Student: The target is an HxsD-like protein from a Myxococcales bacterium: MTQLRFHRELYHPEAVAEALSAFAAYAELTRADDDDAIVVEVAPRYPRHARRIVGELQNYALAKTIDRGGAR

The starting nanobody, numbered sequentially along its chain, is: EVQLVESGGGLVQAGGSLRLSCVASGITGGLEWMAWYRQPPGNERDWVATILEDIPSYADSVKGRFTVSRDNAKNTLYLQMNSLEPEDTATYYCWDVDRRIWGQGTLVTVSS

Modelled complex:
């Protein structure tokens, strides 16, 4: 179980949503937002790949943020 | 140098099928984490499917119609596309997740 914080100054919310959709087969994802961030609890479904899944989820969200022109 | 080359695109009538291939060259360590994306004309590149080892994941728009698979002996990623619709018209790209390498793309056109 890993908690990720996608700070709203750094990540576009739609980019984060896209990442969660693309990774749903590889991790149980539970989203809760606070004032400063989209907070995601990540429970990888495949322990052998857990670190790679968590890391690539973050990379995907960042790449999609960049594609959208930044967090805002 | 690692290269990914897609093939198998073409013109097909709605309801038809195509099988795309993505052949990797210059690799060591195999094709463990691979994906297909597509870019419809005038639009952004959209995720289609991913395979991690033998575990596939699909976008909702293609579930039940598309199947991603891999032949490790041939270093080849496949996308079987059935029940094609005009909305599936796009350039299809393979993507190596770990190596962060795109292929050059193969065009699929689905006519109504």
């Amino acid at each position: 179980m890993t908690q990720l914080r996608f700070h709203r100054e750094l990540y576009h919310p739609e980019a984060v949503a896209e990442a969660l959709s693309a990774f749903a087969a590889y991790a149980e994802l539970t989203r809760a937002d606070d004032d400063d961030a989209i907070v995601v609890e990540v429970a990888p479904r495949y322990p052998r790949h857990a670190r790679r899944i968590v890391g690539e989820l973050q990379n995907y969200a960042l790449a999609k943020t960049i594609d959208r022109g930044g967090a805002r | 140098e690692v290269q990914l080359v897609e093939s198998g695109g073409g013109l097909v009538q709605a309801g038809g099928s195509l099988r795309l291939s993505c052949v990797a060259s210059g690799i060591t360590g195999g094709l463990e984490w691979m994906a297909w994306y597509r870019q419809p004309p005038g639009n952004e590149r959209d995720w289609v499917a991913t395979i991690l080892e033998d575990i596939p994941s699909y976008a909702d728009s293609v579930k039940g119609r598309f199947t991603v698979s891999r032949d490790n002996a041939k270093n080849t990623l496949y996308l079987q596309m059935n029940s094609l619709e005009p909305e599936d018209t796009a350039t299809y790209y393979c993507w190596d997740v770990d190596r962060r390498i795109w292929g050059q793309g193969t065009l699929v056109t689905v006519s109504s």

Tutor: All structures and changes in binding discussed here come from computational prediction, with nothing measured in the lab.

Student: What happens when the nanobody gets P56V in CDR2 and V97K in CDR3?

Tutor: The pair is predicted to destabilize the complex. Pro56 only grazes the target's Ala25 and Tyr26, while Val97 rests against its Glu56. Lysine might seem a natural partner for that glutamate, but the mutant has no reliable pose, and neither mutation can be blamed individually.

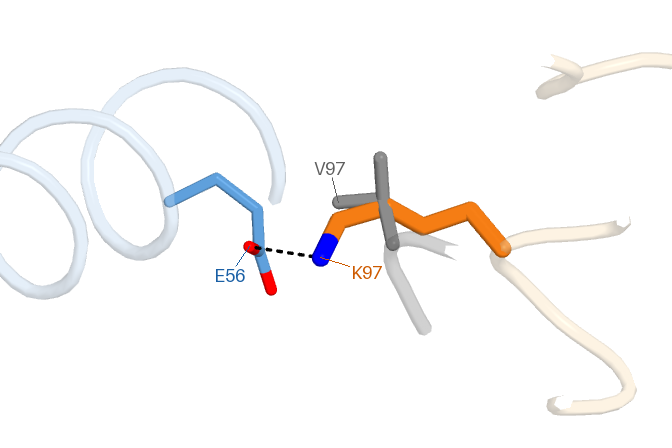
V97K beside target Glu56, with the old side chain gray, the new one orange and target residues blue. Each close-up shows one of several predicted models, with close polar atoms joined by dashes; the text goes by what most predictions agree on, which may be fewer bonds.

Student: What about D98N, in CDR3?

Tutor: Predicted stability is essentially unchanged. Asp98 forms a salt bridge with the target's Arg52, which neutral asparagine replaces with a hydrogen bond involving the backbone. Other contacts rearrange, with the binder's Glu32 switching from target Arg52 to Arg48. The charge at 98 therefore seems dispensable. The starting design remains the running best.

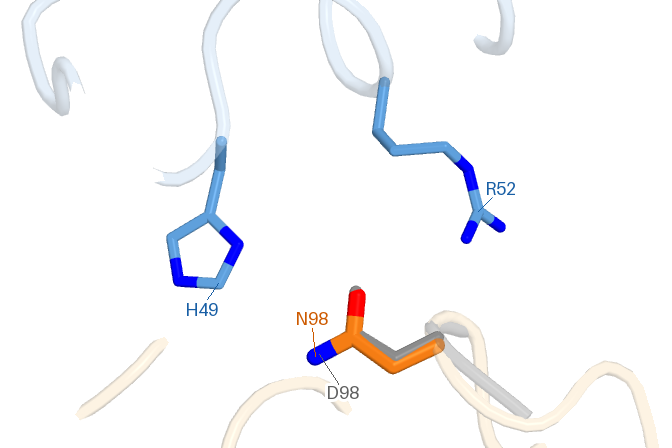
D98N near target His49 and Arg52, with the old binder laid onto the new pose.

Student: And D98P, at the same position?

Tutor: Proline is predicted to destabilize the complex. It cannot keep the salt bridge to target Arg52, and no dependable pose emerges. Since asparagine is tolerated, proline's constrained backbone or inability to donate a hydrogen bond is a likelier cause than the lost charge.

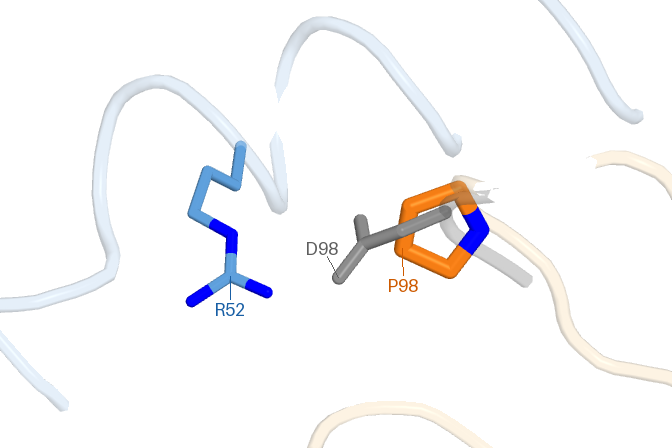
D98P near target Arg52, with the mutant laid onto the earlier pose.

Student: How does W33I in CDR1 fare together with T50Y and E53T in CDR2?

Tutor: Destabilization is the prediction. In the running best, Trp33 lies against the target's Phe23, Arg52, Ile53 and Glu56. Thr50 contacts target Tyr26, and Glu53 makes a salt bridge with target Arg48 and a hydrogen bond with His49. All three sites change at once and the mutant's placement is uncertain, so their effects can't be separated.

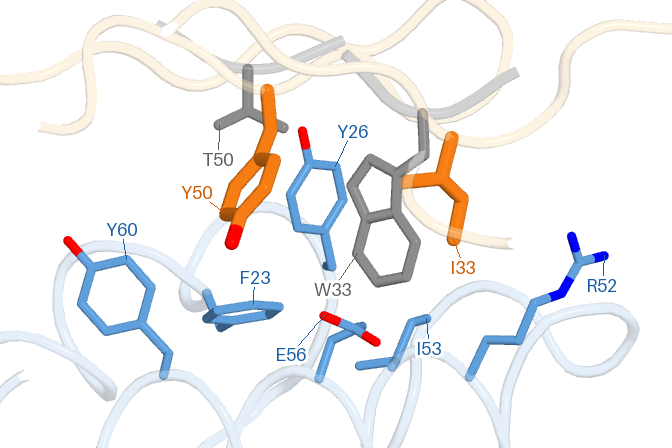
T50Y and W33I among target Phe23, Tyr26, Arg52, Ile53, Glu56 and Tyr60.

Student: What does E53P do alone?

Tutor: It is predicted to destabilize the complex, and leaves no trustworthy pose. Proline can't reproduce glutamate's polar links to the target's Arg48 and His49, and it also restricts the CDR2 backbone. Either could matter.

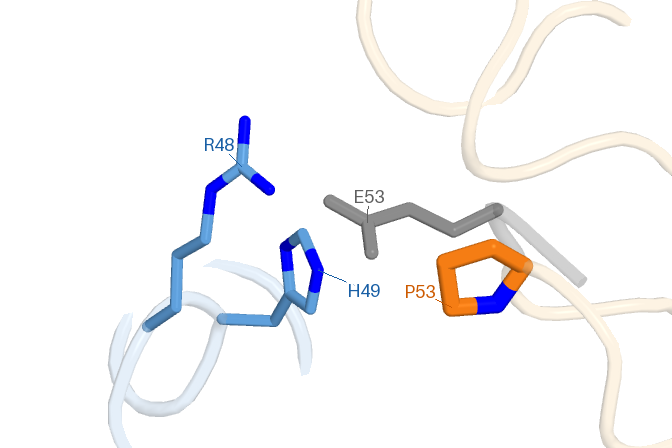
E53P beside target Arg48 and His49.

Student: Suppose CDR2 takes I51L and I55V.

Tutor: The model predicts no appreciable change in stability. Residue 51 hardly reaches the target's Tyr26 in either form. Val55 keeps what Ile55 has: a backbone hydrogen bond with target Tyr26 and packing against Tyr26 and Tyr46. Some contacts shuffle elsewhere, but these conservative swaps appear to preserve what matters. The running best stays.

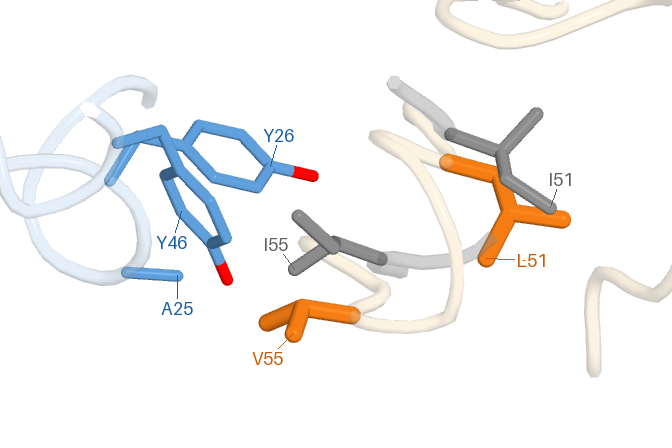
I55V and I51L near target Ala25, Tyr26 and Tyr46.

Student: What comes of T50R with E53D?

Tutor: Together they are predicted to stabilize the complex, and this mutant becomes the running best. Arg50 retains threonine's packing and backbone hydrogen bond with target Tyr26. Its longer side chain also reaches the target helix, hydrogen bonding to the backbone of Ala22 and lying against Phe23. Asp53 keeps the polar links to target Arg48 and His49, though it no longer packs against His49. The added contacts suggest arginine helps, but the two mutations aren't separated.

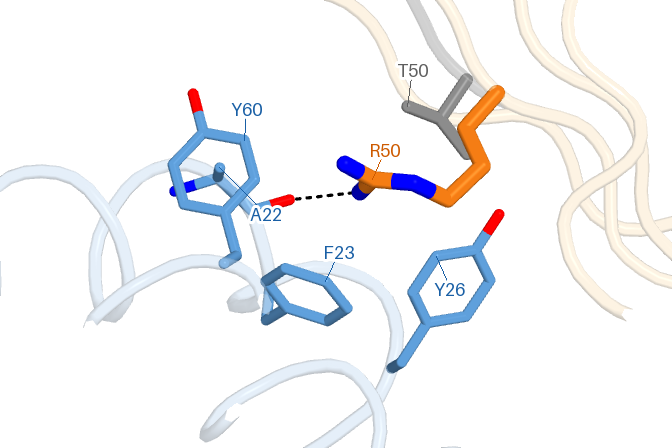
T50R with target Ala22, Phe23, Tyr26 and Tyr60.

Student: With those carried forward, what about S57Q in CDR2?

Tutor: This one is predicted to destabilize the complex. The small Ser57 sits against the target's Tyr26. Glutamine may be too long for that spot, although without a reliable pose, crowding is only an inference.

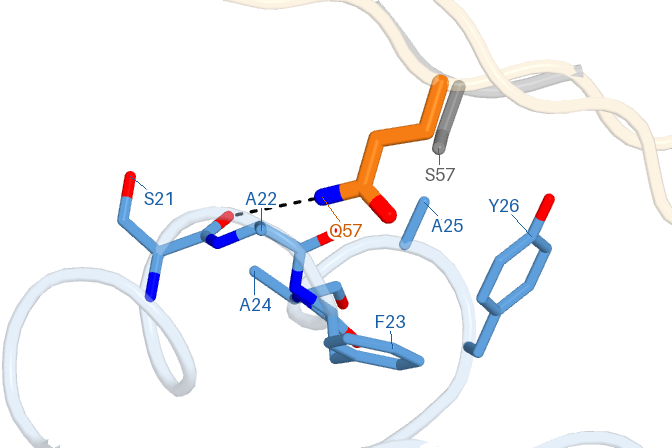
S57Q beside the target stretch from Ser21 to Tyr26.

Student: And L52Q, D53W and S57F together?

Tutor: A large destabilization is predicted, with no credible pose. Leu52 nestles among the target's Tyr26, His49 and Ile53, and glutamine makes that hydrophobic contact polar. Tryptophan removes the acid facing target Arg48, while phenylalanine puts a bulky ring where serine meets target Tyr26. Any of these could contribute.

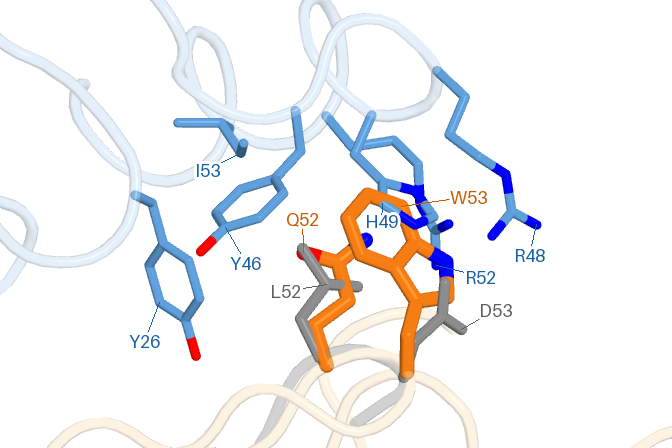
D53W and L52Q near target Tyr26, Tyr46, Arg48, His49, Arg52 and Ile53, with the mutant laid onto the earlier pose.

Student: How about L52I with P56T?

Tutor: They are predicted to destabilize the complex. Isoleucine is as hydrophobic as leucine but branches closer to the backbone, which might spoil the fit against target Tyr26, His49 and Ile53. Pro56 has little contact with the target, yet may hold CDR2 in shape. The mutant can't be placed with confidence, so both explanations remain open.

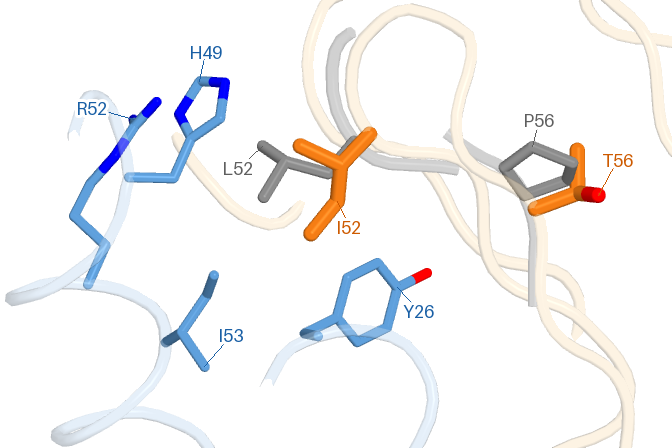
L52I and P56T near target Tyr26, His49, Arg52 and Ile53.

Student: What is the effect of D53H and I55W?

Tutor: The complex is predicted to be strongly destabilized. Histidine gives up the negative charge that pairs with target Arg48, and tryptophan must fit where Ile55 meets target Tyr26 and Tyr46. With no dependable pose, lost charge can't be distinguished from excess bulk.

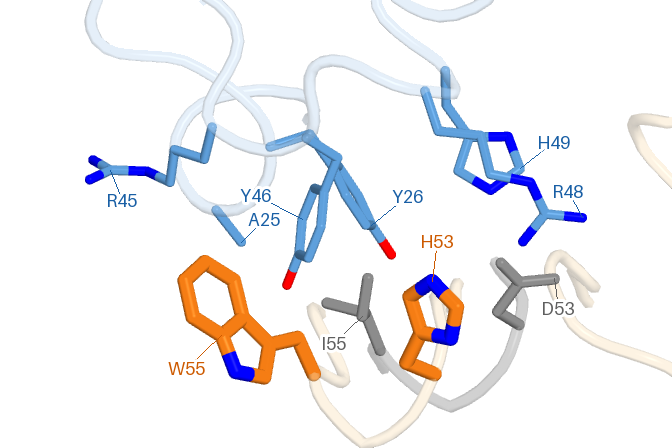
I55W and D53H near target Ala25, Tyr26, Arg45, Tyr46, Arg48 and His49.

Student: What about E32S in CDR1, plus L52F and S57K?

Tutor: These are predicted to destabilize the complex severely. Serine cannot maintain Glu32's salt bridge with target Arg52, and the other mutations enlarge two side chains resting on target Tyr26. Weaker charge pairing and crowding are both plausible, but the pose is too uncertain to tell.

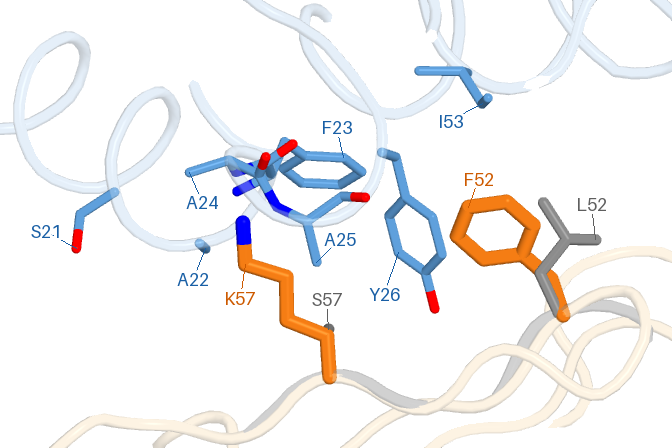
L52F and S57K near target Ser21 to Tyr26 and Ile53, with the mutant laid onto the earlier pose.

Student: How does the combination of W33I, R50T and I55F turn out?

Tutor: It is predicted to stabilize the complex and becomes the running best, with the nanobody in a shifted pose. Ile33 packs against target Phe23 and Glu56, whereas Trp33 touches Arg52, Ile53 and Glu56. Thr50 gives up arginine's extra contacts but keeps the backbone hydrogen bond with target Tyr26. Phe55 preserves isoleucine's contacts and adds target His49, so its ring lies among three aromatic side chains.

The framework gains too: the binder's Tyr37 hydrogen bonds to target Glu18 and Tyr60, and its Trp47 meets target Ser21. The binder's Glu44 is no longer close to the like-charged target Asp67, and its Asp53 trades target Arg48 for Arg52. No single mutation can take the credit. W33I also appears in an earlier, unfavorable combination, so its neighbors may well matter.

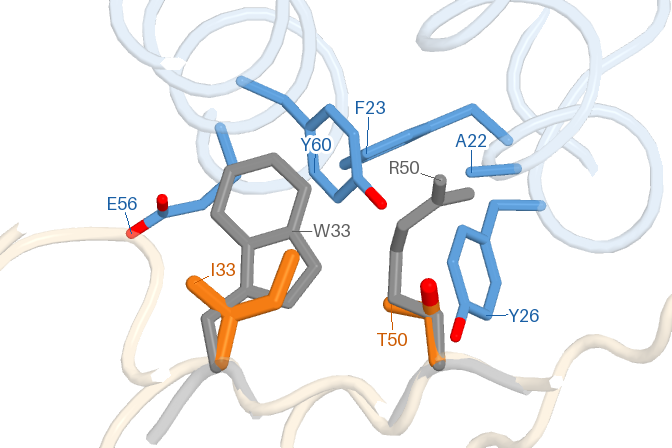
W33I and R50T near target Ala22, Phe23, Tyr26, Glu56 and Tyr60, with the old binder laid onto the new pose.

Student: From there, what do D53E, F55E and D98S do?

Tutor: They are predicted to destabilize the complex markedly, and the pose changes. Glu53 loses aspartate's salt bridge with target Arg52 and merely brushes His49. Glu55 contacts target Tyr46 but loses Tyr26 and His49. Ser98 gives up a hydrogen bond to target Asn59 and only skims Arg52. Putting a charge in place of the ring on that aromatic patch is a plausible cause, though it isn't isolated.

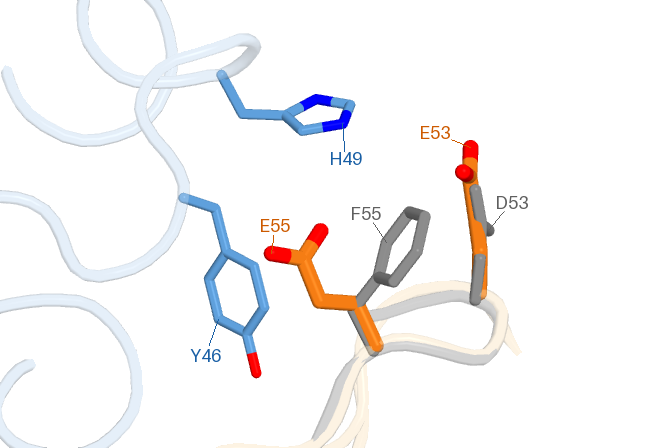
F55E and D53E near target Tyr46 and His49, with the old binder laid onto the new pose.

Student: What if T50R is made on its own now?

Tutor: The prediction is a sharp destabilization, with no reliable pose. Arginine belongs to a favorable pair earlier, when the binder has Trp33 and Ile55. With Ile33 and Phe55, the shifted arrangement may leave room only for something like threonine beside target Tyr26. A side chain's value evidently depends on its surroundings.

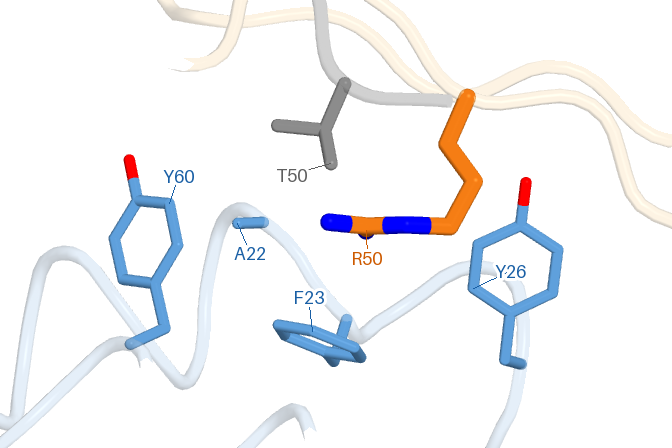
T50R beside target Ala22, Phe23, Tyr26 and Tyr60.

Student: And T50S with S57D?

Tutor: That pair is also predicted to destabilize the complex greatly. Ser57 now hydrogen bonds to the backbone of target Ala22 and rests against Tyr26. Aspartate could not donate that bond and would bring a charge against the helix. Ser50 could in principle keep threonine's backbone hydrogen bond with target Tyr26, which points toward position 57, but there is no convincing pose to confirm it.

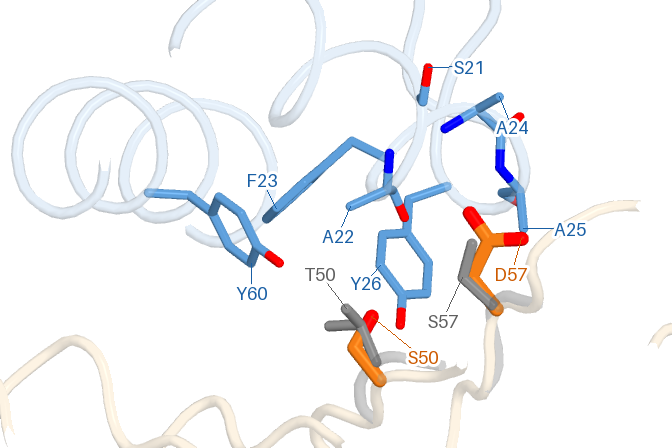
S57D and T50S near target Ser21 to Tyr26 and Tyr60, with the mutant laid onto the earlier pose.

Student: What does D98H do?

Tutor: It is predicted to stabilize the complex substantially and becomes the running best. In the shifted pose, Asp98 hydrogen bonds to target Asn59 but sits near the target's negatively charged Glu56. Histidine instead hydrogen bonds to Glu56 and packs against it. This single mutation probably helps by turning a repulsion into an attraction.

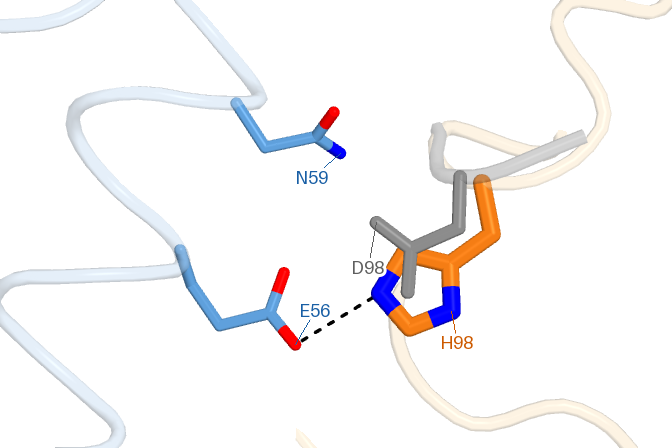
D98H with target Glu56 and Asn59.

Student: Which design is best overall?

Tutor: This one, carrying W33I, E53D, I55F and D98H relative to the start. It is predicted to form a far more stable complex, with a confidently modelled interface: EVQLVESGGGLVQAGGSLRLSCVASGITGGLEIMAWYRQPPGNERDWVATILDDFPSYADSVKGRFTVSRDNAKNTLYLQMNSLEPEDTATYYCWDVHRRIWGQGTLVTVSS

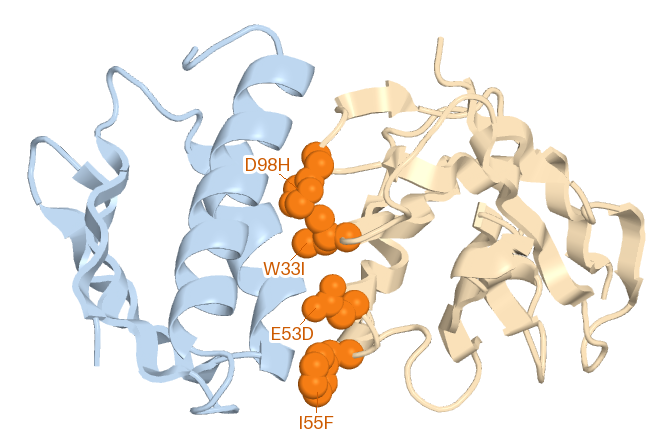
The final complex, with the target pale blue, the binder pale orange and side chains that differ from the start as orange spheres.

Student: So what does this target want from a binder?

Tutor: The predictions favor a CDR2 fitted closely around target Tyr26, with backbone hydrogen bonds involving the binder's Thr50, Leu52 and Phe55. That means a hydrophobic side chain at 55 for target Tyr26, Tyr46 and His49, leucine at 52, and small hydroxyl-bearing residues at 50 and 57 in the final pose. The binder's Ile33 covers target Phe23.

They also favor acids at binder positions 32 and 53 facing target Arg52, and histidine at 98 facing target Glu56, although the binder's Glu32 remains near that like charge. Aromatic residues extend the interface: the binder's Tyr37 meets target Glu18 and Tyr60, Trp47 meets Ser21 and Ala22, Trp95 meets Tyr60, Ala63 and Lys64, and Trp102 meets Asp67.

The predictions argue against proline at 53 or 98, a longer side chain at 57, and arginine at 50 alongside Ile33 and Phe55. A charge at 55 or 57 and replacements for Leu52 or Pro56 also look unfavorable, though those appear only in combinations.